The target is an SseB protein N-terminal domain-containing protein from Gemmataceae: MSDEIQPFVVYRIDGAQMECALWQFKDGQKALAFFLSGDAATSFKESANLGPEWKIFCPAREALLQMLKGCHEAGIGYAVLDPDLERAKRIFNIQDILSAVAE

The starting binder is a nanobody (VHH) of 121 residues: QVQLVESGGGLVQAGDSLRLSCAASGLTLSSNDMGWFRQAPGREREFVASILKSGGKNYGTDSVKGRFAISRDNAKNTMYLQMNSLKPEDTAVYYCAAMKYYGPRIDIDYWGQGTQVTVSS

In silico complex, binder last:
């Protein structure tokens, strides 16, 4: 039995903010990007030409849920798993995730 | 007025342990998401660990997670970072911070002034 999945996010520290990397749909909408492995996150950094100030961390479940809630409140309605330049493995509707864990 | 004051830094040898403290005034630690960050000379500041209002903990890398432990003492309104098995690459100024989640961004509402940790071989 493998351990539970611990998703990774790509971030940088920009003055008074810790900024997480976003992925962009073809229509310009933004999504929070997360990754099943550090290697996938690194590949994303390279393909998106993100500089060395961008780093990777693996938020625990509660921190990830807080990030998703904040995304929803900021008008970012989706999260995407393991995106590349053109596609993501999965697309999640954030409000659906938050509704499912509210009980 | 909010103040975050780090202490406990110093010069130690590789393999030693060190405990950093962050004493808070003007805010209640158990009501805020708090974190430790570090900045080595010539490098960008990086995330080390955080402790959420709920008590949930996060660590920046697996190396840190296995060696560092974040905690808090609500009665003393103080956050701690226990650092074990220190390595020269842990040399940095360590900052405590009050965090606020804003979706893809996490605002740092307050930074401490930092405490220097230097690990020699």
């Amino acid at each position: 039995m493998s351990d539970e999945i611990q998703p990774f996010v790509v971030y940088r520290i920009d003055g008074a903010q810790m900024e997480c990397a976003l992925w962009q749909f073809k229509d310009g909408q933004k999504a929070l990007a997360f990754f099943l492995s550090g290697d996938a996150a690194t590949s994303f950094k390279e393909s998106a030409n993100l500089g060395p100030e961008w780093k990777i961390f693996c938020p625990a479940r509660e921190a990830l849920l807080q990030m998703l809630k904040g995304c929803h409140e900021a008008g970012i309605g989706y999260a995407v798993l393991d995106p590349d330049l053109e596609r993501a493995k999965r697309i999640f509707n954030i409000q659906d995730i938050l509704s499912a864990v509210a009980e | 007025q909010v103040q975050l004051v780090e202490s406990g830094g110093g010069l130690v040898q590789a393999g030693d342990s060190l405990r950093l403290s962050c004493a808070a005034s003007g805010l209640t630690l158990s009501s805020n998401d708090m974190g430790w960050f570090r900045q080595a000379p010539g490098r960008e500041r990086e995330f080390v660990a955080s402790i959420l209002k709920s008590g949930g903990k996060n660590y920046g890398t697996d190396s840190v997670k296995g060696r560092f432990a974040i905690s808090r003492d609500n009665a003393k309104n103080t956050m701690y970072l226990q650092m074990n098995s220190l390595k020269p690459e842990d040399t940095a100024v360590y900052y405590c911070a009050a965090m606020k989640y804003y979706g893809p961004r996490i605002d740092i509402d307050y930074w401490g002034q930092g405490t220097q940790v230097t690990v020699s071989s």

The site spans a group of target strands and a neighbouring helix. In the binder's CDR3, Pro104, Ile106 and Ile108 form backbone hydrogen bonds with target Cys20, Met18 and Ala16, respectively. CDR2 meets the start of the helix around target Glu62, while framework Phe37 and Phe47 cover a hydrophobic patch of target Tyr11, Ile13, Met18 and Phe57.

All structures and binding effects here are computed with a model rather than measured. Numbering is sequential along each chain and follows no antibody scheme. Every mutation is in the binder, and each trial is built on and compared with the best design so far, called the reference.

## Trial 1: Y59P and Y101L

Binder Tyr59 grazes target Cys58, and binder Tyr101 rests against target Gln66 and Met67. Of the reference and the Y59P/Y101L variant, the better predicted binder is the reference, by far. The variant cannot be placed reliably. Leucine may cover the helix less well than a ring, or proline may distort CDR2.

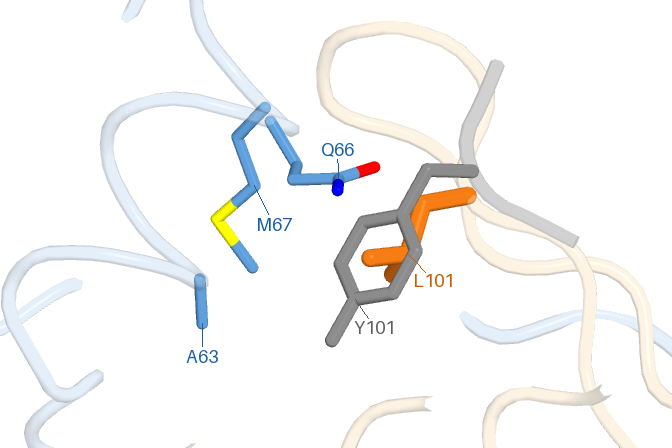
Y101L is shown with the old side chain in gray, the new one in orange, and target Ala63, Gln66 and Met67 in blue. These views use one predicted model apiece and draw its polar contacts as dashes; the text follows the consensus of the predictions, so the two can differ.

## Trial 2: D33Y and Y101A

D33Y enlarges a CDR1 residue at the fringe of target Gln66, while Y101A removes the ring lying against target Gln66 and Met67. The model estimates that the pair greatly diminishes binding. No dependable complex emerges, but lost helix coverage and crowding by the new tyrosine are both plausible.

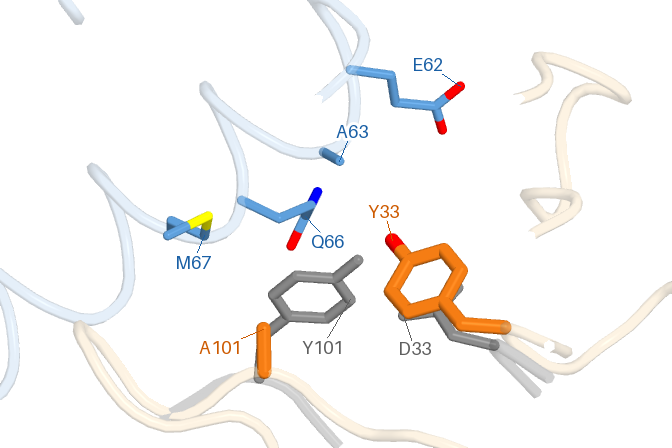
Y101A and D33Y appear beside target Glu62, Ala63, Gln66 and Met67.

## Trial 3: Y102K and D107Y

Binder Tyr102 only brushes target Gly70, as binder Asp107 does target Ala16 and Gln17. Compared with the reference, Y102K with D107Y is predicted to reduce affinity. The variant's position is uncertain, and such light original contacts do not explain the loss.

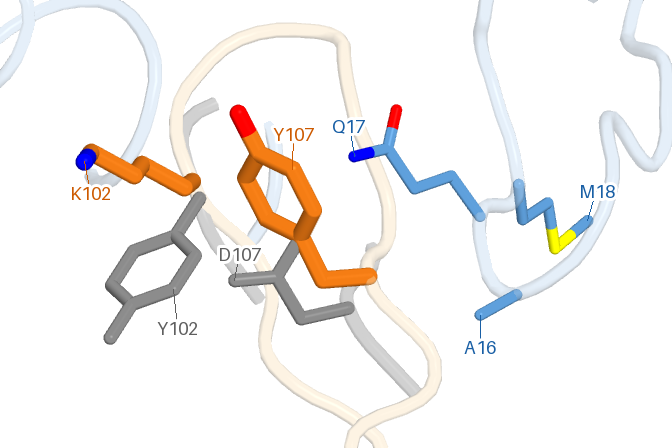
D107Y and Y102K are drawn with target Ala16, Gln17 and Met18.

## Trial 4: D33T and Y101F

D33T removes a charge near target Gln66, and Y101F takes the hydroxyl off the ring contacting target Gln66 and Met67. It would seem that the pair leaves predicted affinity much lower. With no trustworthy structure, the loss cannot be assigned to either mutation.

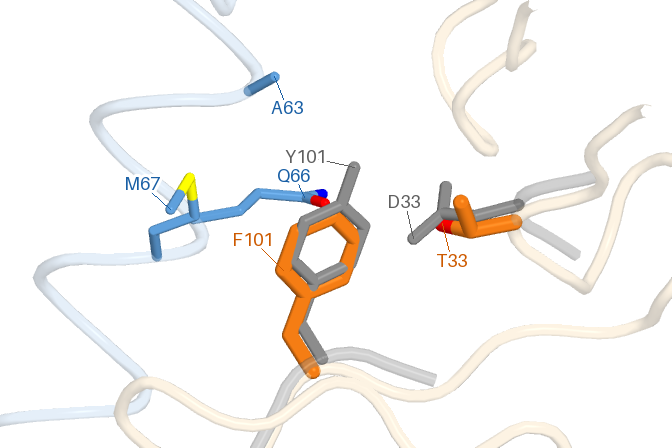
Y101F and D33T are shown near target Ala63, Gln66 and Met67.

## Trial 5: K57V and G103I

Binder Lys57 makes slight contact with target Ala60, and binder Gly103 skims target Met67, Gly70 and Cys71. For modelled binding, K57V with G103I is strongly detrimental. The new contacts are unresolved, though a branched side chain may not fit where glycine brings the loop so near the helix.

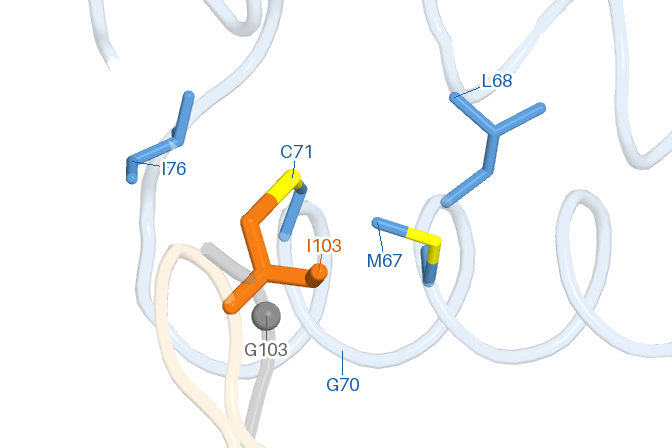
G103I appears among target Met67, Gly70, Cys71 and Ile76.

## Trial 6: N58Y and I108M

Binder Asn58 hydrogen-bonds to the backbone of target Ala60, while binder Ile108 lies against target Ala16 and pairs with its backbone. The computed outcome of N58Y with I108M is a large loss. The model finds no convincing arrangement. Tyrosine may be too long to reproduce asparagine's bond, and methionine may support strand pairing less well than isoleucine.

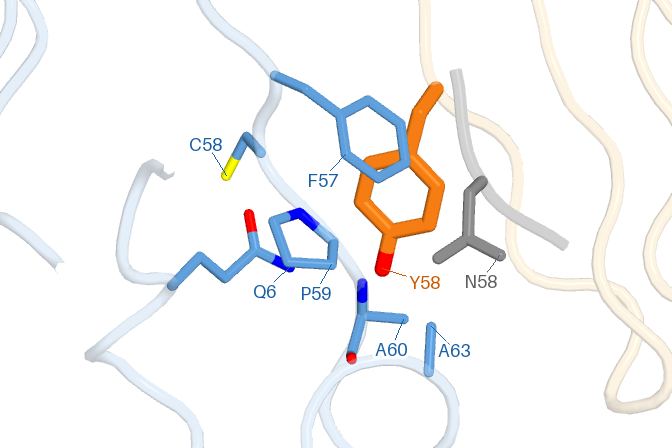
N58Y is drawn with target Phe57, Pro59, Ala60 and Ala63.

## Trial 7: D33T and Y102V

Binder Asp33 and Tyr102 lie just within reach of target Gln66 and Gly70, respectively. Between the reference and the D33T/Y102V variant, the prediction heavily favors the reference. The variant has no reliable placement. Every replacement of Asp33 has accompanied a loss, which suggests a role for it, although none was made alone.

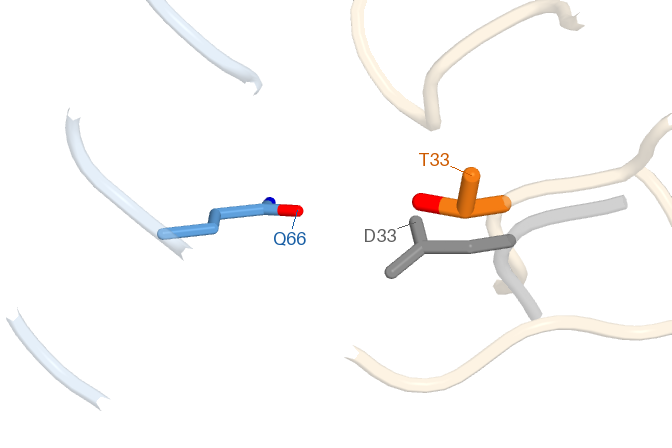
D33T is shown beside target Gln66.

## Trial 8: I106L and D107L

Binder Ile106 meets target Met18 through both packing and backbone pairing, and binder Asp107 grazes target Ala16 and Gln17. By the model's estimate, I106L with D107L sharply weakens binding. The resulting geometry is uncertain. Leucine favors extended strands less than isoleucine does, and position 107 may need a polar group.

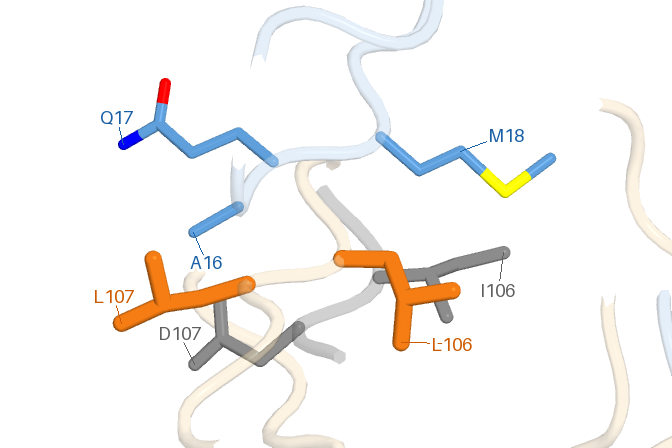
I106L and D107L appear alongside target Ala16, Gln17 and Met18.

## Trial 9: P104V and D107L

Binder Pro104 bonds to the backbone of target Cys20 and nestles among target Leu22, Cys71 and Ile76. Binder Asp107 lightly contacts target Ala16 and Gln17. Relative to the reference, P104V with D107L is predicted to reduce affinity greatly. No credible pose results, perhaps because proline's ring sets the loop's shape, though Leu107 could also be responsible.

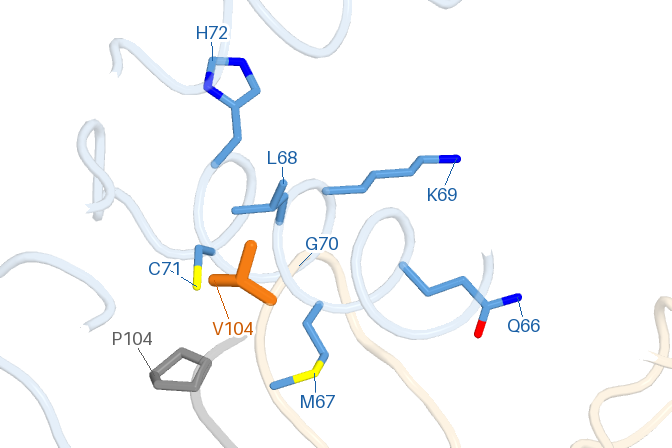
The P104V variant is laid onto the earlier design's pose, with target Gln66 through His72 drawn.

## Trial 10: G103I and R105I

Binder Gly103 passes close to target Met67, Gly70 and Cys71, and binder Arg105 leans on target Gln17. G103I with R105I appears to leave computed affinity far lower. The complex is again poorly defined. Crowding at position 103 would fit both this result and trial 5, but losing arginine may contribute.

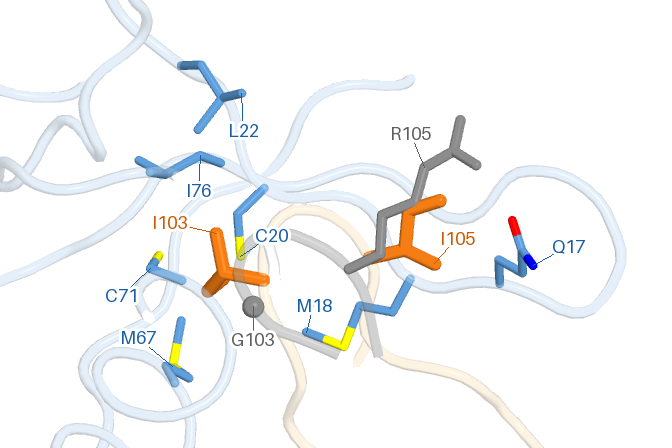
G103I and R105I are shown with target Gln17, Cys20, Met67 and Cys71.

## Trial 11: D107K and I108V

D107K reverses a charge at the edge of target Ala16 and Gln17, and I108V shortens the residue that rests on and pairs with target Ala16. For predicted binding, the combination is highly detrimental. Without a dependable structure, the contacts cannot say whether charge or packing matters more.

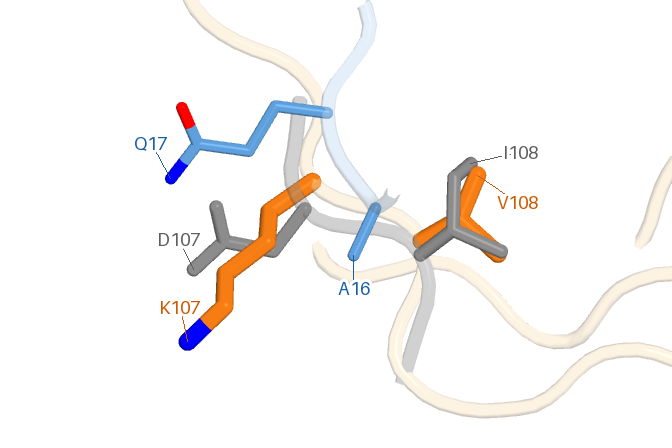
The I108V/D107K variant is laid onto the earlier design's pose beside target Ala16 and Gln17.

## Trial 12: G56S and N58T

Binder Gly56 scarcely reaches target Glu62, and binder Asn58 bonds to the backbone of target Ala60. The modelled outcome of G56S with N58T is a large improvement, and both mutations carry forward in the new reference.

Binder Ser56 now sits against target Glu62. Binder Thr58 keeps the backbone bond and adds contact with target Phe57 and Pro59. Threonine probably suits this spot because it offers a hydroxyl to the backbone and a methyl to the neighbouring rings, though its share of the gain cannot be separated from serine's.

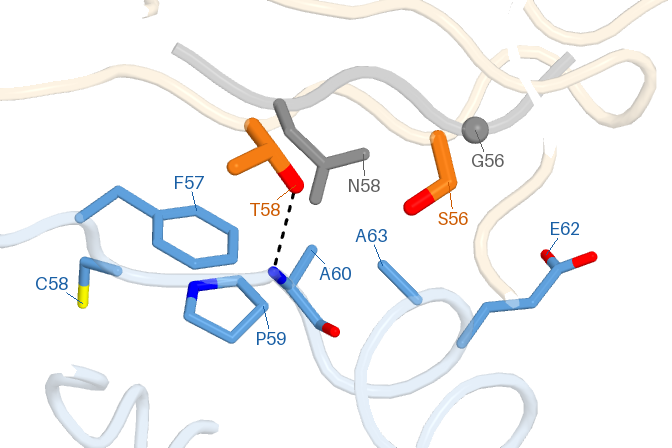
N58T and G56S appear with target Phe57, Pro59, Ala60 and Glu62.

## Trial 13: G103T and D107Y

In this reference, binder Gly103 forms a backbone hydrogen bond with target Cys71, while binder Asp107 still skims target Ala16 and Gln17. Of the reference and the G103T/D107Y variant, the reference is expected to bind far better. The variant cannot be positioned with confidence. Even threonine may obstruct the close approach to the helix, although D107Y also accompanied a loss in trial 3.

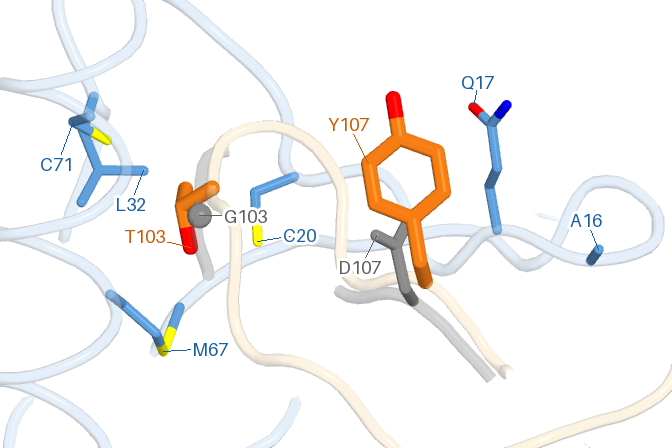
G103T and D107Y are drawn with target Ala16, Gln17, Met67 and Cys71.

## Trial 14: S54K and T58L

Binder Ser54 hydrogen-bonds to target Glu62, and binder Thr58 engages target Phe57, Pro59 and the Ala60 backbone. The model estimates that S54K with T58L greatly diminishes binding.

Binder Lys54 hardly reaches target Glu62. Binder Leu58 touches target Pro59 and Ala63 but gives up target Phe57 and the backbone bond. The lost hydrogen bonds likely outweigh a new one from binder Ser56 to target Glu62 and added contact between binder Tyr101 and target Gln66.

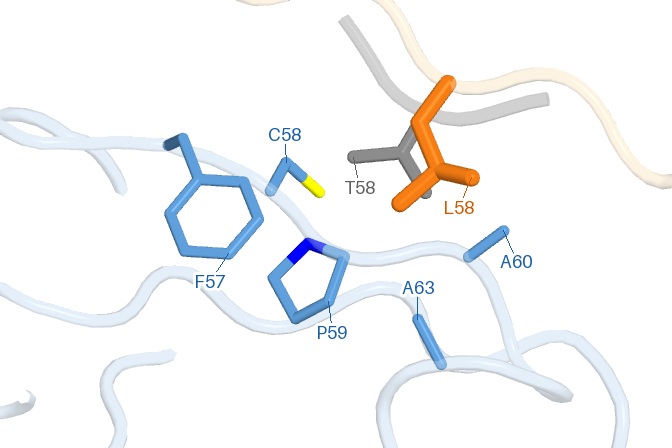
T58L is shown near target Phe57, Pro59, Ala60 and Ala63.

## Trial 15: G103R and P104A

Binder Gly103 and Pro104 bond to the backbones of target Cys71 and Cys20, with the proline tucked against target Leu22, Cys71 and Ile76. Compared with the reference, G103R with P104A is predicted to reduce affinity severely. No reliable pose is found. This turn may depend on glycine's small size next to proline's rigidity.

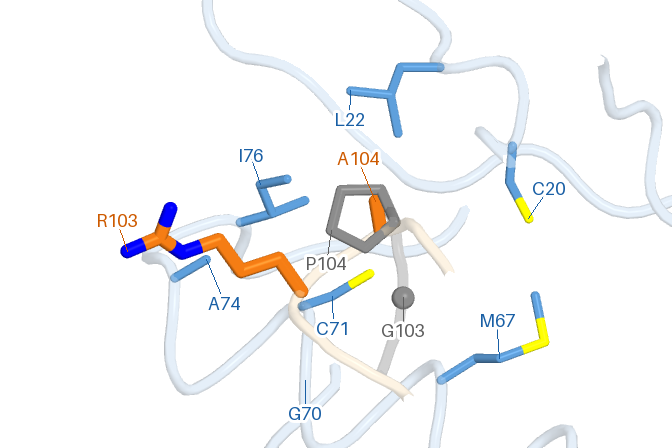
P104A and G103R appear among target Cys20, Leu22, Cys71 and Ile76.

## Trial 16: Y101F and D107N

Binder Tyr101 lies on target Phe57, Ala63 and Met67 in the reference, and binder Asp107 brushes target Ala16 and Gln17. It would seem that Y101F with D107N leaves predicted affinity higher, and this variant becomes the reference.

Binder Phe101 keeps those contacts, and its backbone bonds to target Gln66. Binder Asn107 gains a hydrogen bond to target Gln17. Elsewhere, binder Tyr102 picks up target Lys69, while binder Pro104 loses target Leu22. A plain ring plausibly suits the nonpolar patch, and an amide suits glutamine, but neither mutation is isolated. Y101F also featured in trial 4, so that loss may reflect D33T or the earlier CDR2.

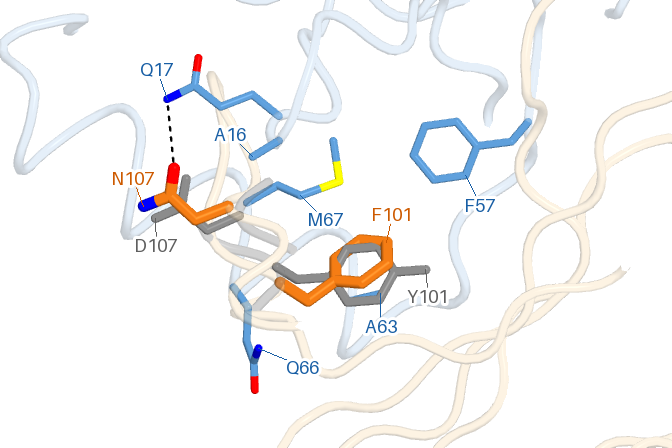
Y101F and D107N are shown with target Gln17, Phe57, Ala63, Gln66 and Met67.

## Trial 17: F101Y and N107L

F101Y restores the hydroxyl to the ring over target Phe57, Ala63 and Met67, and N107L replaces the amide bonded to target Gln17. For computed binding, the pair is strongly detrimental.

Binder Tyr101 loses target Phe57 and the bond to target Gln66, while binder Leu107 merely rests against target Gln17. Binder Pro104 regains target Leu22, but binder Tyr102 loses contact with target Lys69 and its bond to target Glu73. The variant differs from the trial 12 design only at position 107, and this drop exceeds trial 16's gain, suggesting that leucine itself is costly.

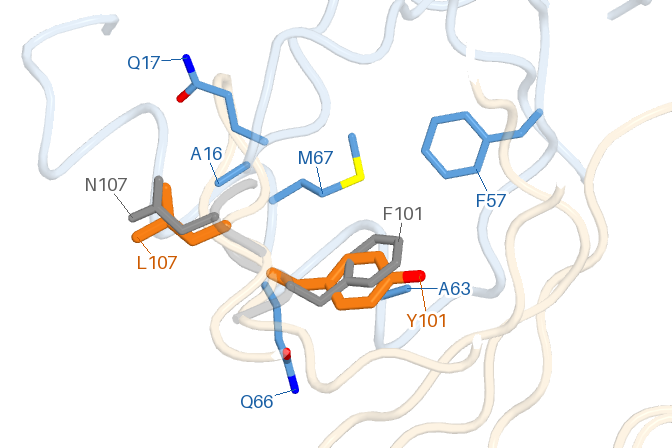
F101Y and N107L are drawn with target Gln17, Phe57, Ala63 and Met67.

## Trial 18: S54K and R105F

Binder Ser54 bonds to target Glu62, and binder Arg105 lies along target Gln17 and Glu19. The predicted outcome of S54K with R105F is a large loss of binding.

Both new residues touch the same partners, but the bond to target Glu62 passes to binder Ser56. Binder Phe101 trades packing against target Phe57 for target Gln66, binder Tyr102 loses target Lys69 and Gly70, and binder Pro104 recovers target Leu22. Lysine again seems a poor substitute for serine's hydroxyl, and phenylalanine may forfeit an attraction to target Glu19.

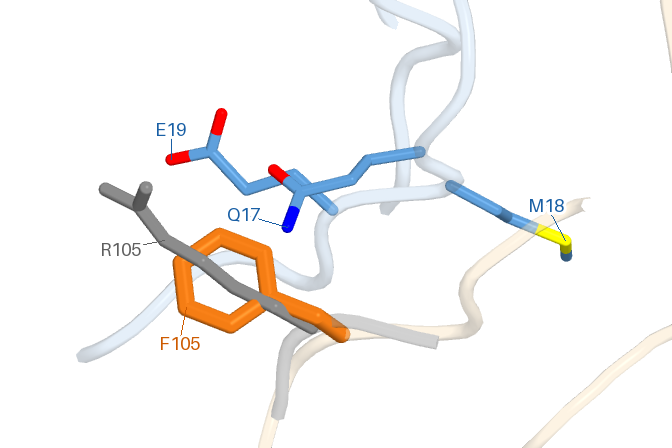
R105F appears beside target Gln17, Met18 and Glu19.

## The resulting design

The best design comes from trial 16 and carries G56S, N58T, Y101F and D107N. It is predicted to bind far better than the start, with a confidently modelled interface.

Its sequence is: QVQLVESGGGLVQAGDSLRLSCAASGLTLSSNDMGWFRQAPGREREFVASILKSGSKTYGTDSVKGRFAISRDNAKNTMYLQMNSLKPEDTAVYYCAAMKFYGPRINIDYWGQGTQVTVSS

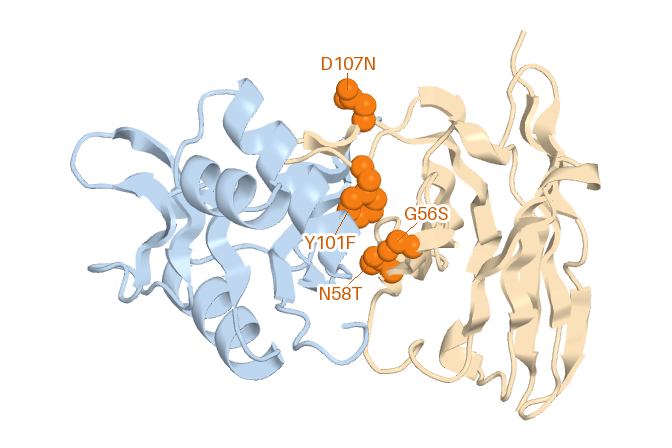
The whole final complex shows the target in pale blue and the binder in pale orange, with the mutated side chains as orange spheres.

## What this target wants

The predictions favor a CDR3 whose backbone pairs with the target: binder Gly103 with target Cys71, and binder Pro104, Ile106 and Ile108 with target Cys20, Met18 and Ala16. Aromatic side chains cover the nonpolar surface, with binder Phe101 on target Phe57, Ala63 and Met67, and the unmutated framework Phe37 and Phe47 on the strands.

Around this core they favor compact polar side chains: binder Ser54 and Ser56 at target Glu62, binder Thr58 at the backbone of target Ala60, and binder Asn107 at target Gln17. Binder Asp33, Tyr102 and Arg105 also look worth keeping, as they meet target Gln66, Glu73 and Glu19, respectively.

The predictions disfavor adding a side chain at binder position 103, replacing Pro104 or the CDR3 isoleucines, and removing the ring at 101. They also weigh against lysine at 54, bulky residues at 58, and leucine, tyrosine or lysine at 107. Because every trial changes two residues, these single-position preferences remain inferences.